A binder for this site on the FabZ family dehydratase of Paraburkholderia nemoris must satisfy three kinds of chemistry at once: a helical face mixing nonpolar residues with histidines, an exposed strand edge that offers backbone hydrogen bonds, and loops bearing both charges. The starting point is a 78-residue minibinder. All structures and binding outcomes here are computational predictions, and none has been measured experimentally.

Target sequence: MAAVAAAFEPRADGVEVLAEARSAETLHFELRVPPTLVHFAGHFPGLPILPGVVQVHWAMHLAAEHVPAVRTLASVDRLKFMAPVPPGAVLNLTLAHDAARGRVQFAYRLSGRECASGVIVYREPA

Starting binder: MPIPFPKISKKERKEAVEEAFKEAKERGLITDDNFEASAIKFKDYILVALKSKKSNRYILFEFDKDLNFIAHVKIIEQ

Predicted starting complex, target first:
């Protein structure tokens, strides 16, 4: 029964990964937001910005590529959006893996300033 | 400026949103329809967000282009 949908196959659709680096338990990505996202964002209240759910999608799938446990039982807690992200932006994404707590903390920065953050929870605390 | 994401049609949106509500009810994630829905089409995915009108919670569903379920995630916005 559950064997059919136990895990999703990670794929961060629609983003360009310009660079990737690892430092200890933290992954760093430089991401290009496709300039053409303006058009589907323009169907919302007239301001072309990167939808927050797309940021969650990218963080979740990039995390799942490096932390397989994220693929099956993930929730996102403490999600915050602090600043809008325009089309064509270059974002710095950090994924800080806390294996002991079963969590991946993500933060997006635009020009050195945090614009979104949250916590992927793949295991409930003991 | 080129469009990397095809626009979601009115029919596709209606079908994707209906599928998301069906999946959410079958999985016990929601008990009513007091949610605002939005859909975004990627090349190989359709994302549907069901955002609670009453709380800081929403559910993001991911489907393939044939509306087969891929994943969901519960989100708590701060």
């Amino acid at each position: 029964m559950a064997a059919v949908a136990a895990a999703f196959e990670p794929r961060a659709d629609g983003v360009e990964v310009l660079a990737e680096a690892r430092s200890a338990e933290t992954l760093h990505f430089e991401l290009r937001v496709p300039p053409t996202l303006v058009h589907f964002a323009g169907h919302f209240p007239g301001l072309p910005i990167l939808p927050g759910v797309v940021q969650v999608h990218w963080a979740m799938h990039l995390a799942a590529e490096h932390v397989p446990a994220v693929r099956t039982l993930a929730s996102v807690d403490r999600l915050k959006f602090m600043a809008p992200v325009p089309p064509g932006a270059v974002l710095n994404l950090t994924l800080a893996h806390d294996a002991a707590r079963g969590r991946v903390q993500f933060a997006y920065r635009l020009s050195g300033r945090e614009c979104a953050s949250g916590v992927i929870v793949y295991r409930e605390p003991a | 400026m080129p469009i990397p994401f095809p626009k979601i049609s009115k029919k596709e949106r209606k079908e994707a949103v209906e599928e998301a509500f069906k999946e959410a009810k079958e999985r016990g994630l929601i008990t009513d329809d007091n949610f605002e829905a939005s859909a975004i089409k990627f090349k190989d995915y359709i994302l549907v967000a069901l955002k609670s009108k009453k709380s800081n919670r929403y559910i993001l569903f991911e489907f393939d282009k044939d509306l087969n379920f891929i994943a969901h995630v519960k989100i708590i916005e701060q």

Each variant is compared with the parent sequence, the best design up to that point. Mutations always refer to the binder.

## Positions 44, 47 and 74

D44->E, L47->I and K74->A give much weaker predicted binding than the parent sequence, with no reliable pose. In the parent, binder D44 forms a salt bridge with target R11, L47 rests on target H57, and K74 bonds through its backbone to target V76. Alanine can keep a backbone bond, so the longer acid or reshaped aliphatic group may matter more.

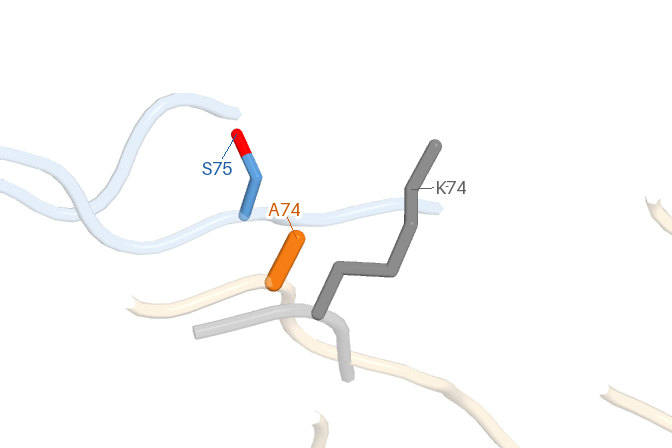
K74->A near target S75, with the old side chain gray, the new one orange and target residues blue, as in all close-ups. Throughout, dashed lines are the polar contacts of just the one model drawn; the text goes by what most predictions agree on, which may be fewer bonds.

## Positions 40 and 78

With I40->V and Q78->D applied, binding is presumably reduced, and the model cannot place the binder with confidence. Valine may fall short of target F40 and P51, which the isoleucine covers. Aspartate should suit the neighboring target R78 and K80, but its own effect is not isolated.

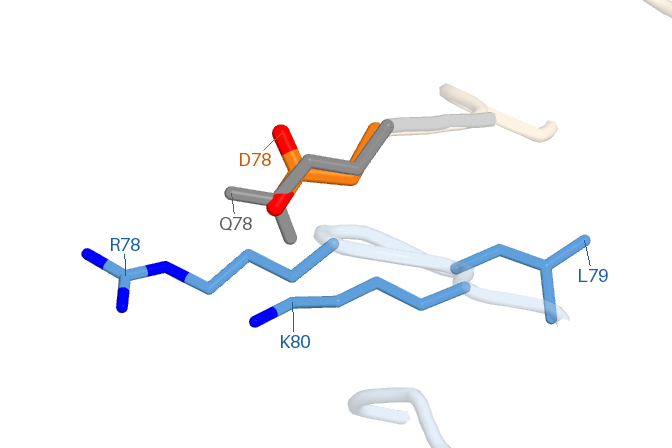
Q78->D beside target R78, L79 and K80.

## Positions 75 and 77

Once I75->N and E77->P are introduced, the binder is expected to bind far more weakly, and its pose is uncertain. Asparagine replaces a nonpolar contact with target L79, while proline removes a backbone NH beside the residues that pair with the target strand. Either could unsettle that pairing.

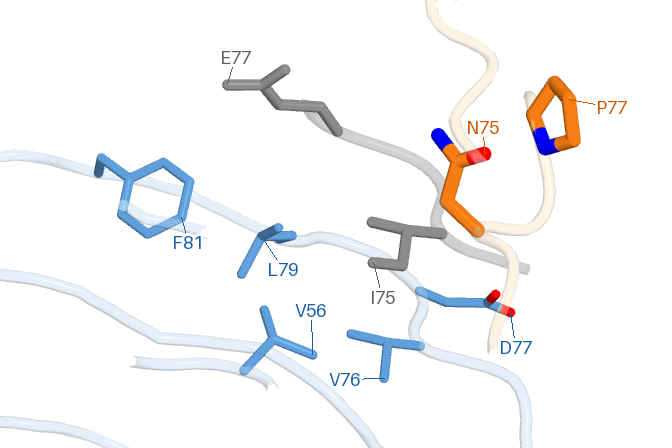
I75->N and E77->P laid onto the parent pose, near target V76, L79 and F81.

## Positions 42, 71, 72 and 76

The variant combining F42->N, A71->R, H72->L and I76->G is predicted to be weaker than its parent and has no dependable pose. Binder F42 lies against target D13, V54 and H57, and A71 against target F8; both sites become polar. Glycine may also loosen the backbone that bonds to target V76, R78 and L79.

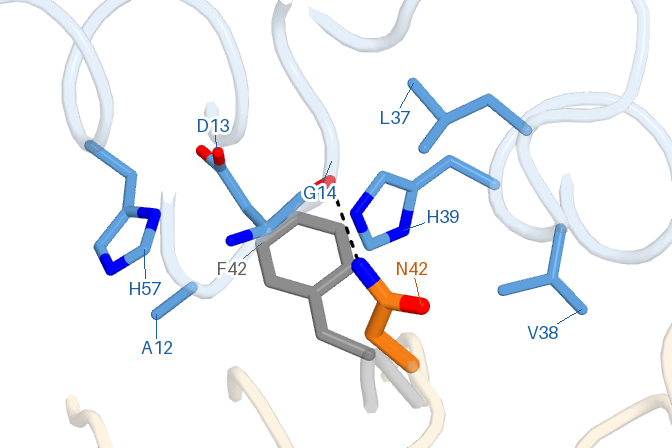
F42->N among target D13, G14 and H57.

## Positions 42 and 73

With F42->D and V73->Y, modelled binding falls sharply and no clear complex emerges. Aspartate brings a like charge toward target D13, and tyrosine may be too large for the space valine occupies against target M60 and S75.

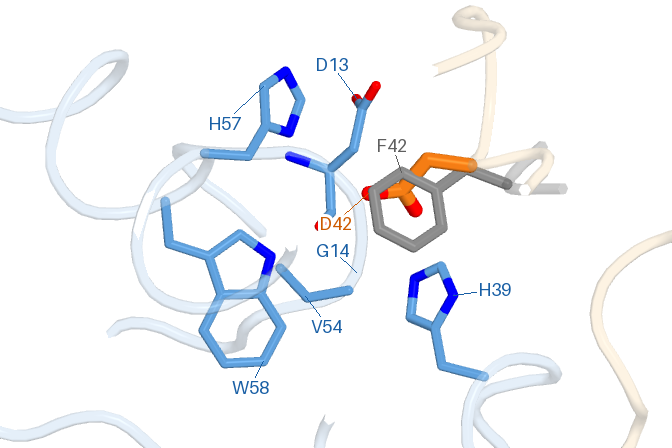
F42->D near target D13, V54 and H57.

## Positions 6, 7, 42 and 71

Once P6->L, K7->P, F42->L and A71->M are introduced, the design becomes a much tighter predicted binder, and the new parent sequence. Binder L42 keeps target D13 and H57 but releases V54, which binder F5 and I40 now reach; F5 also gains target P51. Binder M71 meets target M60, whereas alanine touched F8, and positions 6 and 7 make no lasting contact. The smaller leucine may let its neighbors settle onto the helix, although credit belongs to the set.

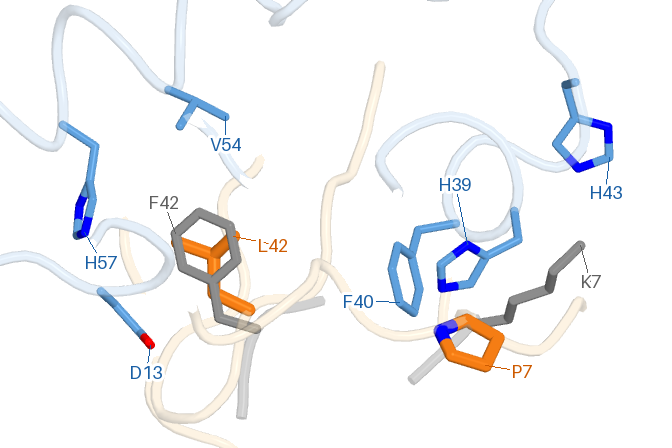
F42->L and K7->P with target D13, H39, V54 and H57.

## Positions 5, 73 and 78

Against this parent, F5->M, V73->W and Q78->F are computed to bind far more weakly, without a trustworthy pose. Methionine replaces a rigid ring nestled among target L37, F40, L50, P51 and V54. Tryptophan may crowd target M60, and phenylalanine offers no polar partner to target R78 or K80.

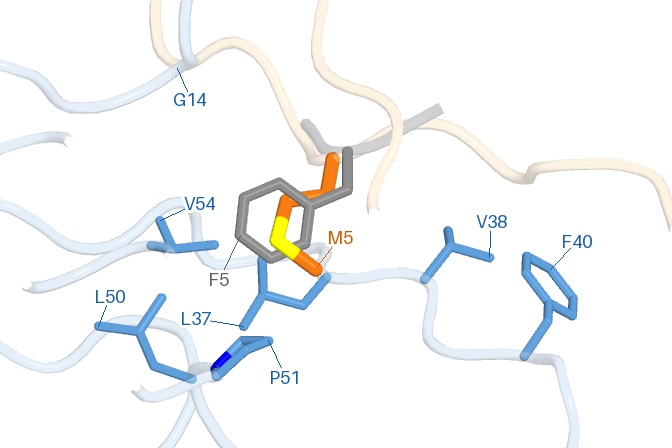
F5->M among target L37, F40, P51 and V54.

## Positions 4, 42, 47 and 71

With P4->V, L42->F, L47->Y and M71->Y applied, binding is presumably much reduced, and the pose is unresolved. Binder P4 only grazes the target, but the other mutations add three rings where aliphatic groups meet target D13, H57 and M60, suggesting overcrowding.

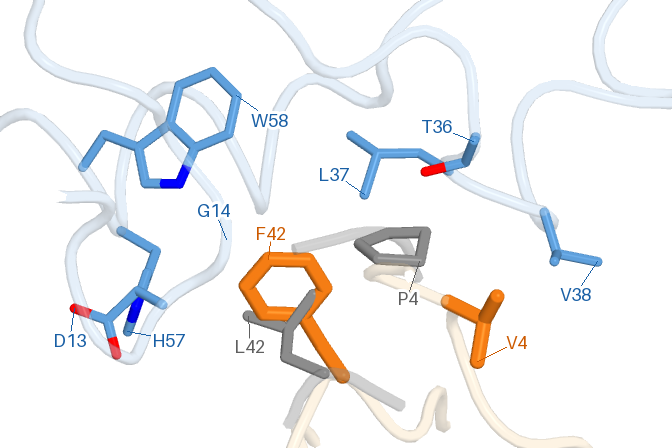
L42->F and P4->V near target D13, T36 and H57.

## Positions 62, 64 and 73

Once E62->L, D64->I and V73->Y are introduced, predicted affinity drops steeply and the binder finds no settled position. Leucine cannot reproduce the hydrogen bonds from binder E62 to target H57 and H61, and position 73 again carries a bulky ring. Binder D64 has no persistent contact to lose.

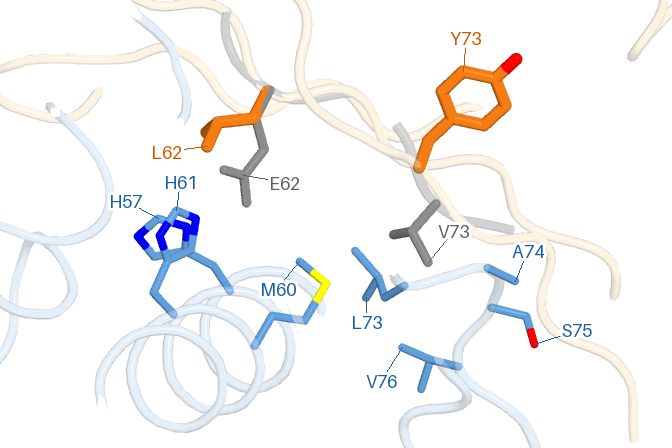
V73->Y and E62->L laid onto the parent pose, near target H57, M60 and H61.

## Positions 45 and 47

Y45->H with L47->I gives far weaker predicted binding than the parent. Binder H45 hydrogen-bonds to target D13 but loses the tyrosine's contact with target H61. Binder I47 still touches target H57, yet binder Y58 leaves target V53 and L79. The new polar bonds apparently do not repay the lost packing.

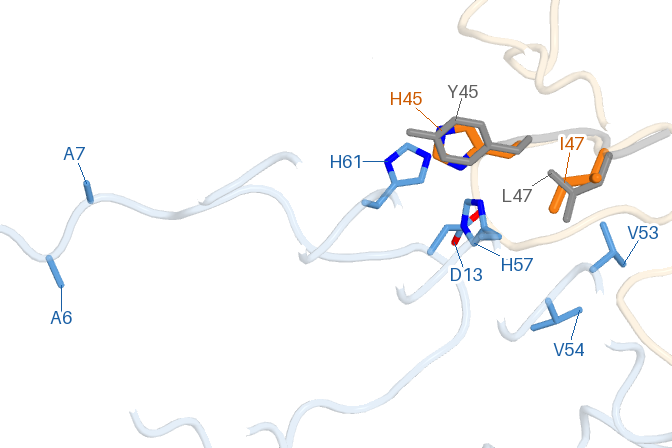
Y45->H and L47->I with target D13, H57 and H61.

## Positions 47, 70 and 77

With L47->F, I70->L and E77->K, expected binding is greatly reduced, and no convincing pose remains. A ring may fit poorly against target H57, and lysine reverses the charge of a residue lying on target F81. Binder I70 has no regular target partner.

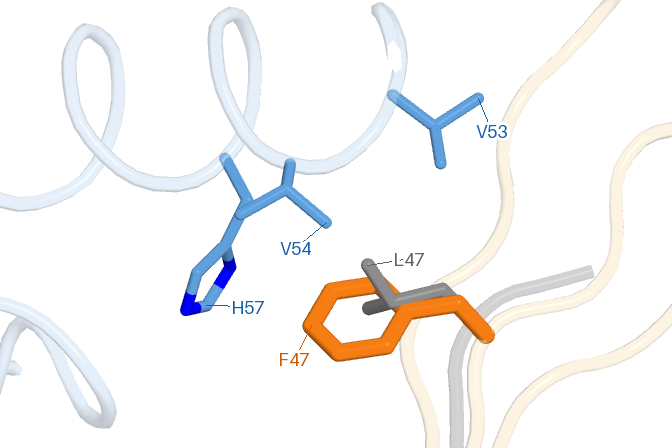
L47->F beside target V53, V54 and H57.

## Positions 43, 47, 74 and 77

Once K43->N, L47->D, K74->R and E77->R are introduced, the design is a far weaker binder in the model, with a doubtful pose. Positions 43 and 74 hydrogen-bond through the backbone, which their replacements could preserve. Burying aspartate near target V53 and V54 is plausibly costlier, as is adding positive charge near the target's basic strand edge.

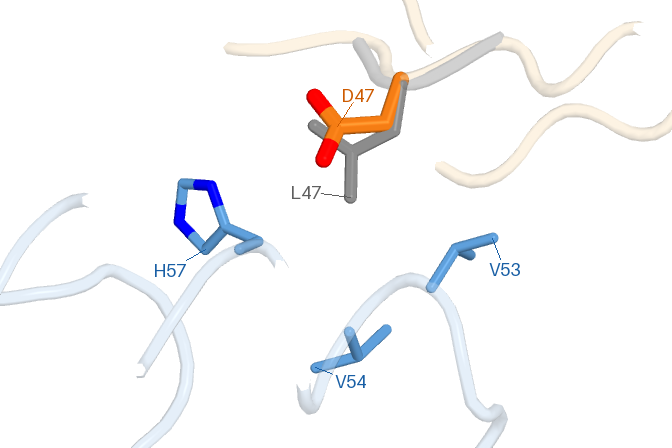
L47->D laid onto the parent pose, near target V53, V54 and H57.

## Positions 7, 70 and 73

P7->N, I70->V and V73->W are predicted to be much weaker than the parent and yield no credible pose. Of the three original residues, only V73 consistently touches the target, at M60, L73 and S75. Each aromatic tried here accompanies a large loss, which suggests limited room.

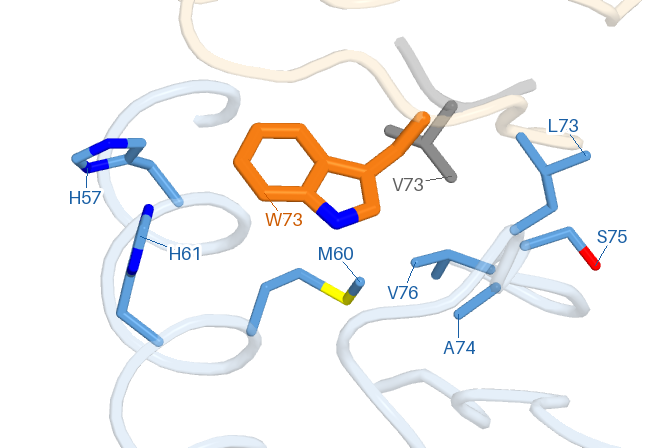
V73->W against target M60, L73 and S75.

## Positions 4 and 78

With P4->L and Q78->D applied, binding is presumably enhanced, and this variant becomes the parent sequence. Where proline only brushed target P34 and T36, leucine packs against target G14, P34, L37 and W58, plausibly filling a nonpolar recess. Binder D78 lies against target R78 and K80 and retains the backbone bond to target L79, while binder D44 regains its salt bridge to target R11. Since Q78->D also appeared in a weaker variant, its effect may depend on context.

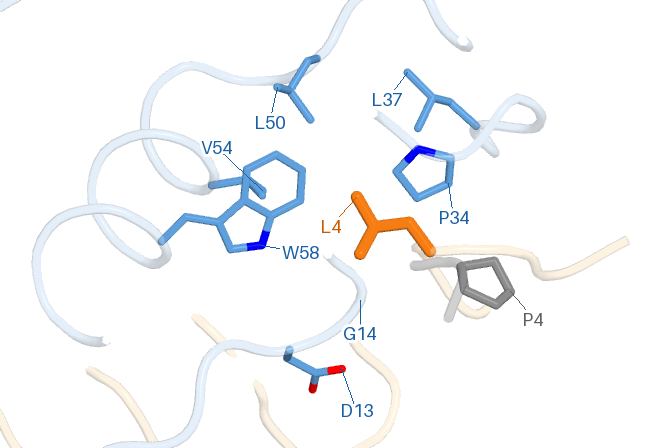
P4->L among target G14, P34, L37 and W58.

## Positions 69, 74 and 76

Once F69->Y, K74->P and I76->T are introduced, the binder is predicted to bind more tightly, and all three are carried forward. Binder P74 touches target S75 and keeps the bond to target V76, presumably through its carbonyl. Binder T76 gives up packing on target D77 but retains the backbone bonds, and Y69 makes no stable contact. Proline may stiffen the strand, while threonine combines strand preference with a more polar surface.

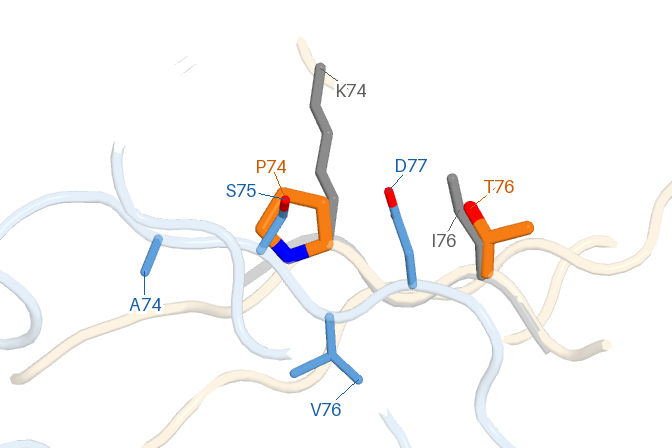
I76->T and K74->P along target S75, V76 and D77.

## Positions 6, 42 and 71

Relative to the parent, L6->F, L42->F and M71->Q give much weaker modelled binding. Binder F42 trades target D13 for V54, and binder D44 and Y45 lose their links to target R11, as though the ring displaced their loop. Binder Q71 gains a hydrogen bond to target H61 without rescuing the variant; F6 has no sustained contact.

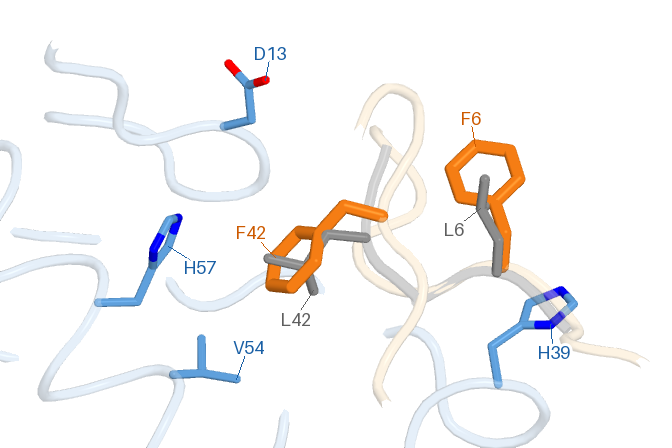
L42->F and L6->F with target D13, H39 and V54.

## Positions 1, 3, 4 and 49

With M1->S, I3->P, L4->E and A49->L applied, binding is presumably about maintained, and the parent sequence is kept. Glutamate largely abandons the leucine's recess. However, binder P3 reaches target G14, V15 and E16, L49 packs against target V53, and F5 gains target L50 and W58. These contacts may offset the loss.

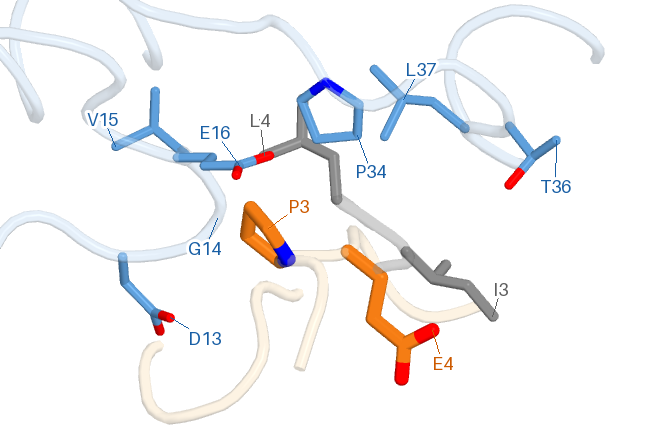
L4->E and I3->P near target G14, V15, E16 and P34.

## Positions 5, 45, 62 and 76

Once F5->L, Y45->L, E62->D and T76->S are introduced, the design is expected to be a much weaker binder. Binder D62 and S76 preserve their hydrogen bonds, and L5 exchanges target V54 for F40. Binder L45, however, loses target R11, H57 and H61, and the salt bridge from binder D44 disappears. Removing the tyrosine is a likely contributor.

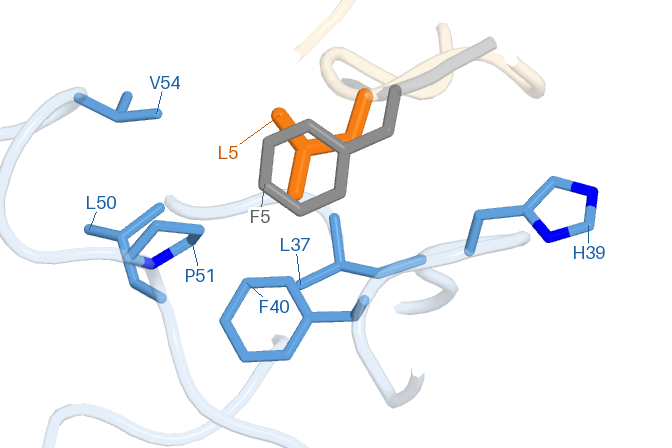
F5->L among target L37, F40, P51 and V54.

## Positions 6, 42 and 77

L6->T, L42->P and E77->P give far weaker predicted binding than the parent, in a shifted pose. Binder P42 leaves target D13, and L4 withdraws from target G14, P34 and L37 as binder I3 moves in. Positions 6 and 77 contribute little contact before or after, so the prolines may act through backbone geometry.

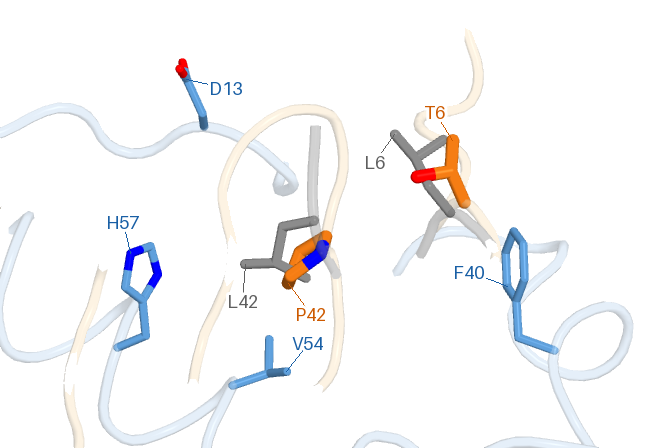
L42->P and L6->T near target D13, F40 and V54.

## Requirements of the site

The best design overall carries P4->L, P6->L, K7->P, F42->L, F69->Y, A71->M, K74->P, I76->T and Q78->D. It has a confidently modelled interface and is predicted to bind far better than the starting binder.

Final binder: MPILFLPISKKERKEAVEEAFKEAKERGLITDDNFEASAIKLKDYILVALKSKKSNRYILFEFDKDLNYIMHVPITED

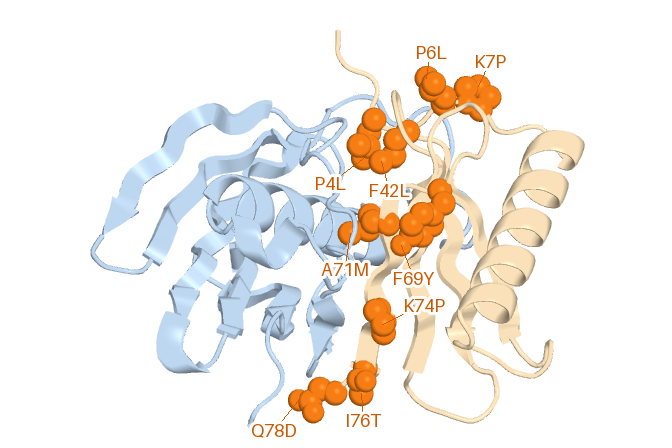
The final complex, with the target pale blue, the binder pale orange and side chains that differ from the start as orange spheres.

Because every variant combines mutations, individual preferences remain inferences. The predictions favor nonpolar binder residues, L4 and F5, against target L37, P51, V54 and W58, although other packing can apparently substitute for L4. Along the target helix they favor moderate aliphatic groups at binder positions 40, 42, 47 and 73, with methionine at 71. Binder Y45 and E62 suit target H57 and H61, and D44 supplies an acid for target R11.

At the target strand, the predictions favor intact backbone pairing through binder P74, T76 and D78, with nonpolar I75 against target V56, V76 and L79. They disfavor aromatic rings at binder positions 47 and 73, a return to phenylalanine at 42, acids at 42 or 47, smaller replacements for Y45, and proline at 42 or 77.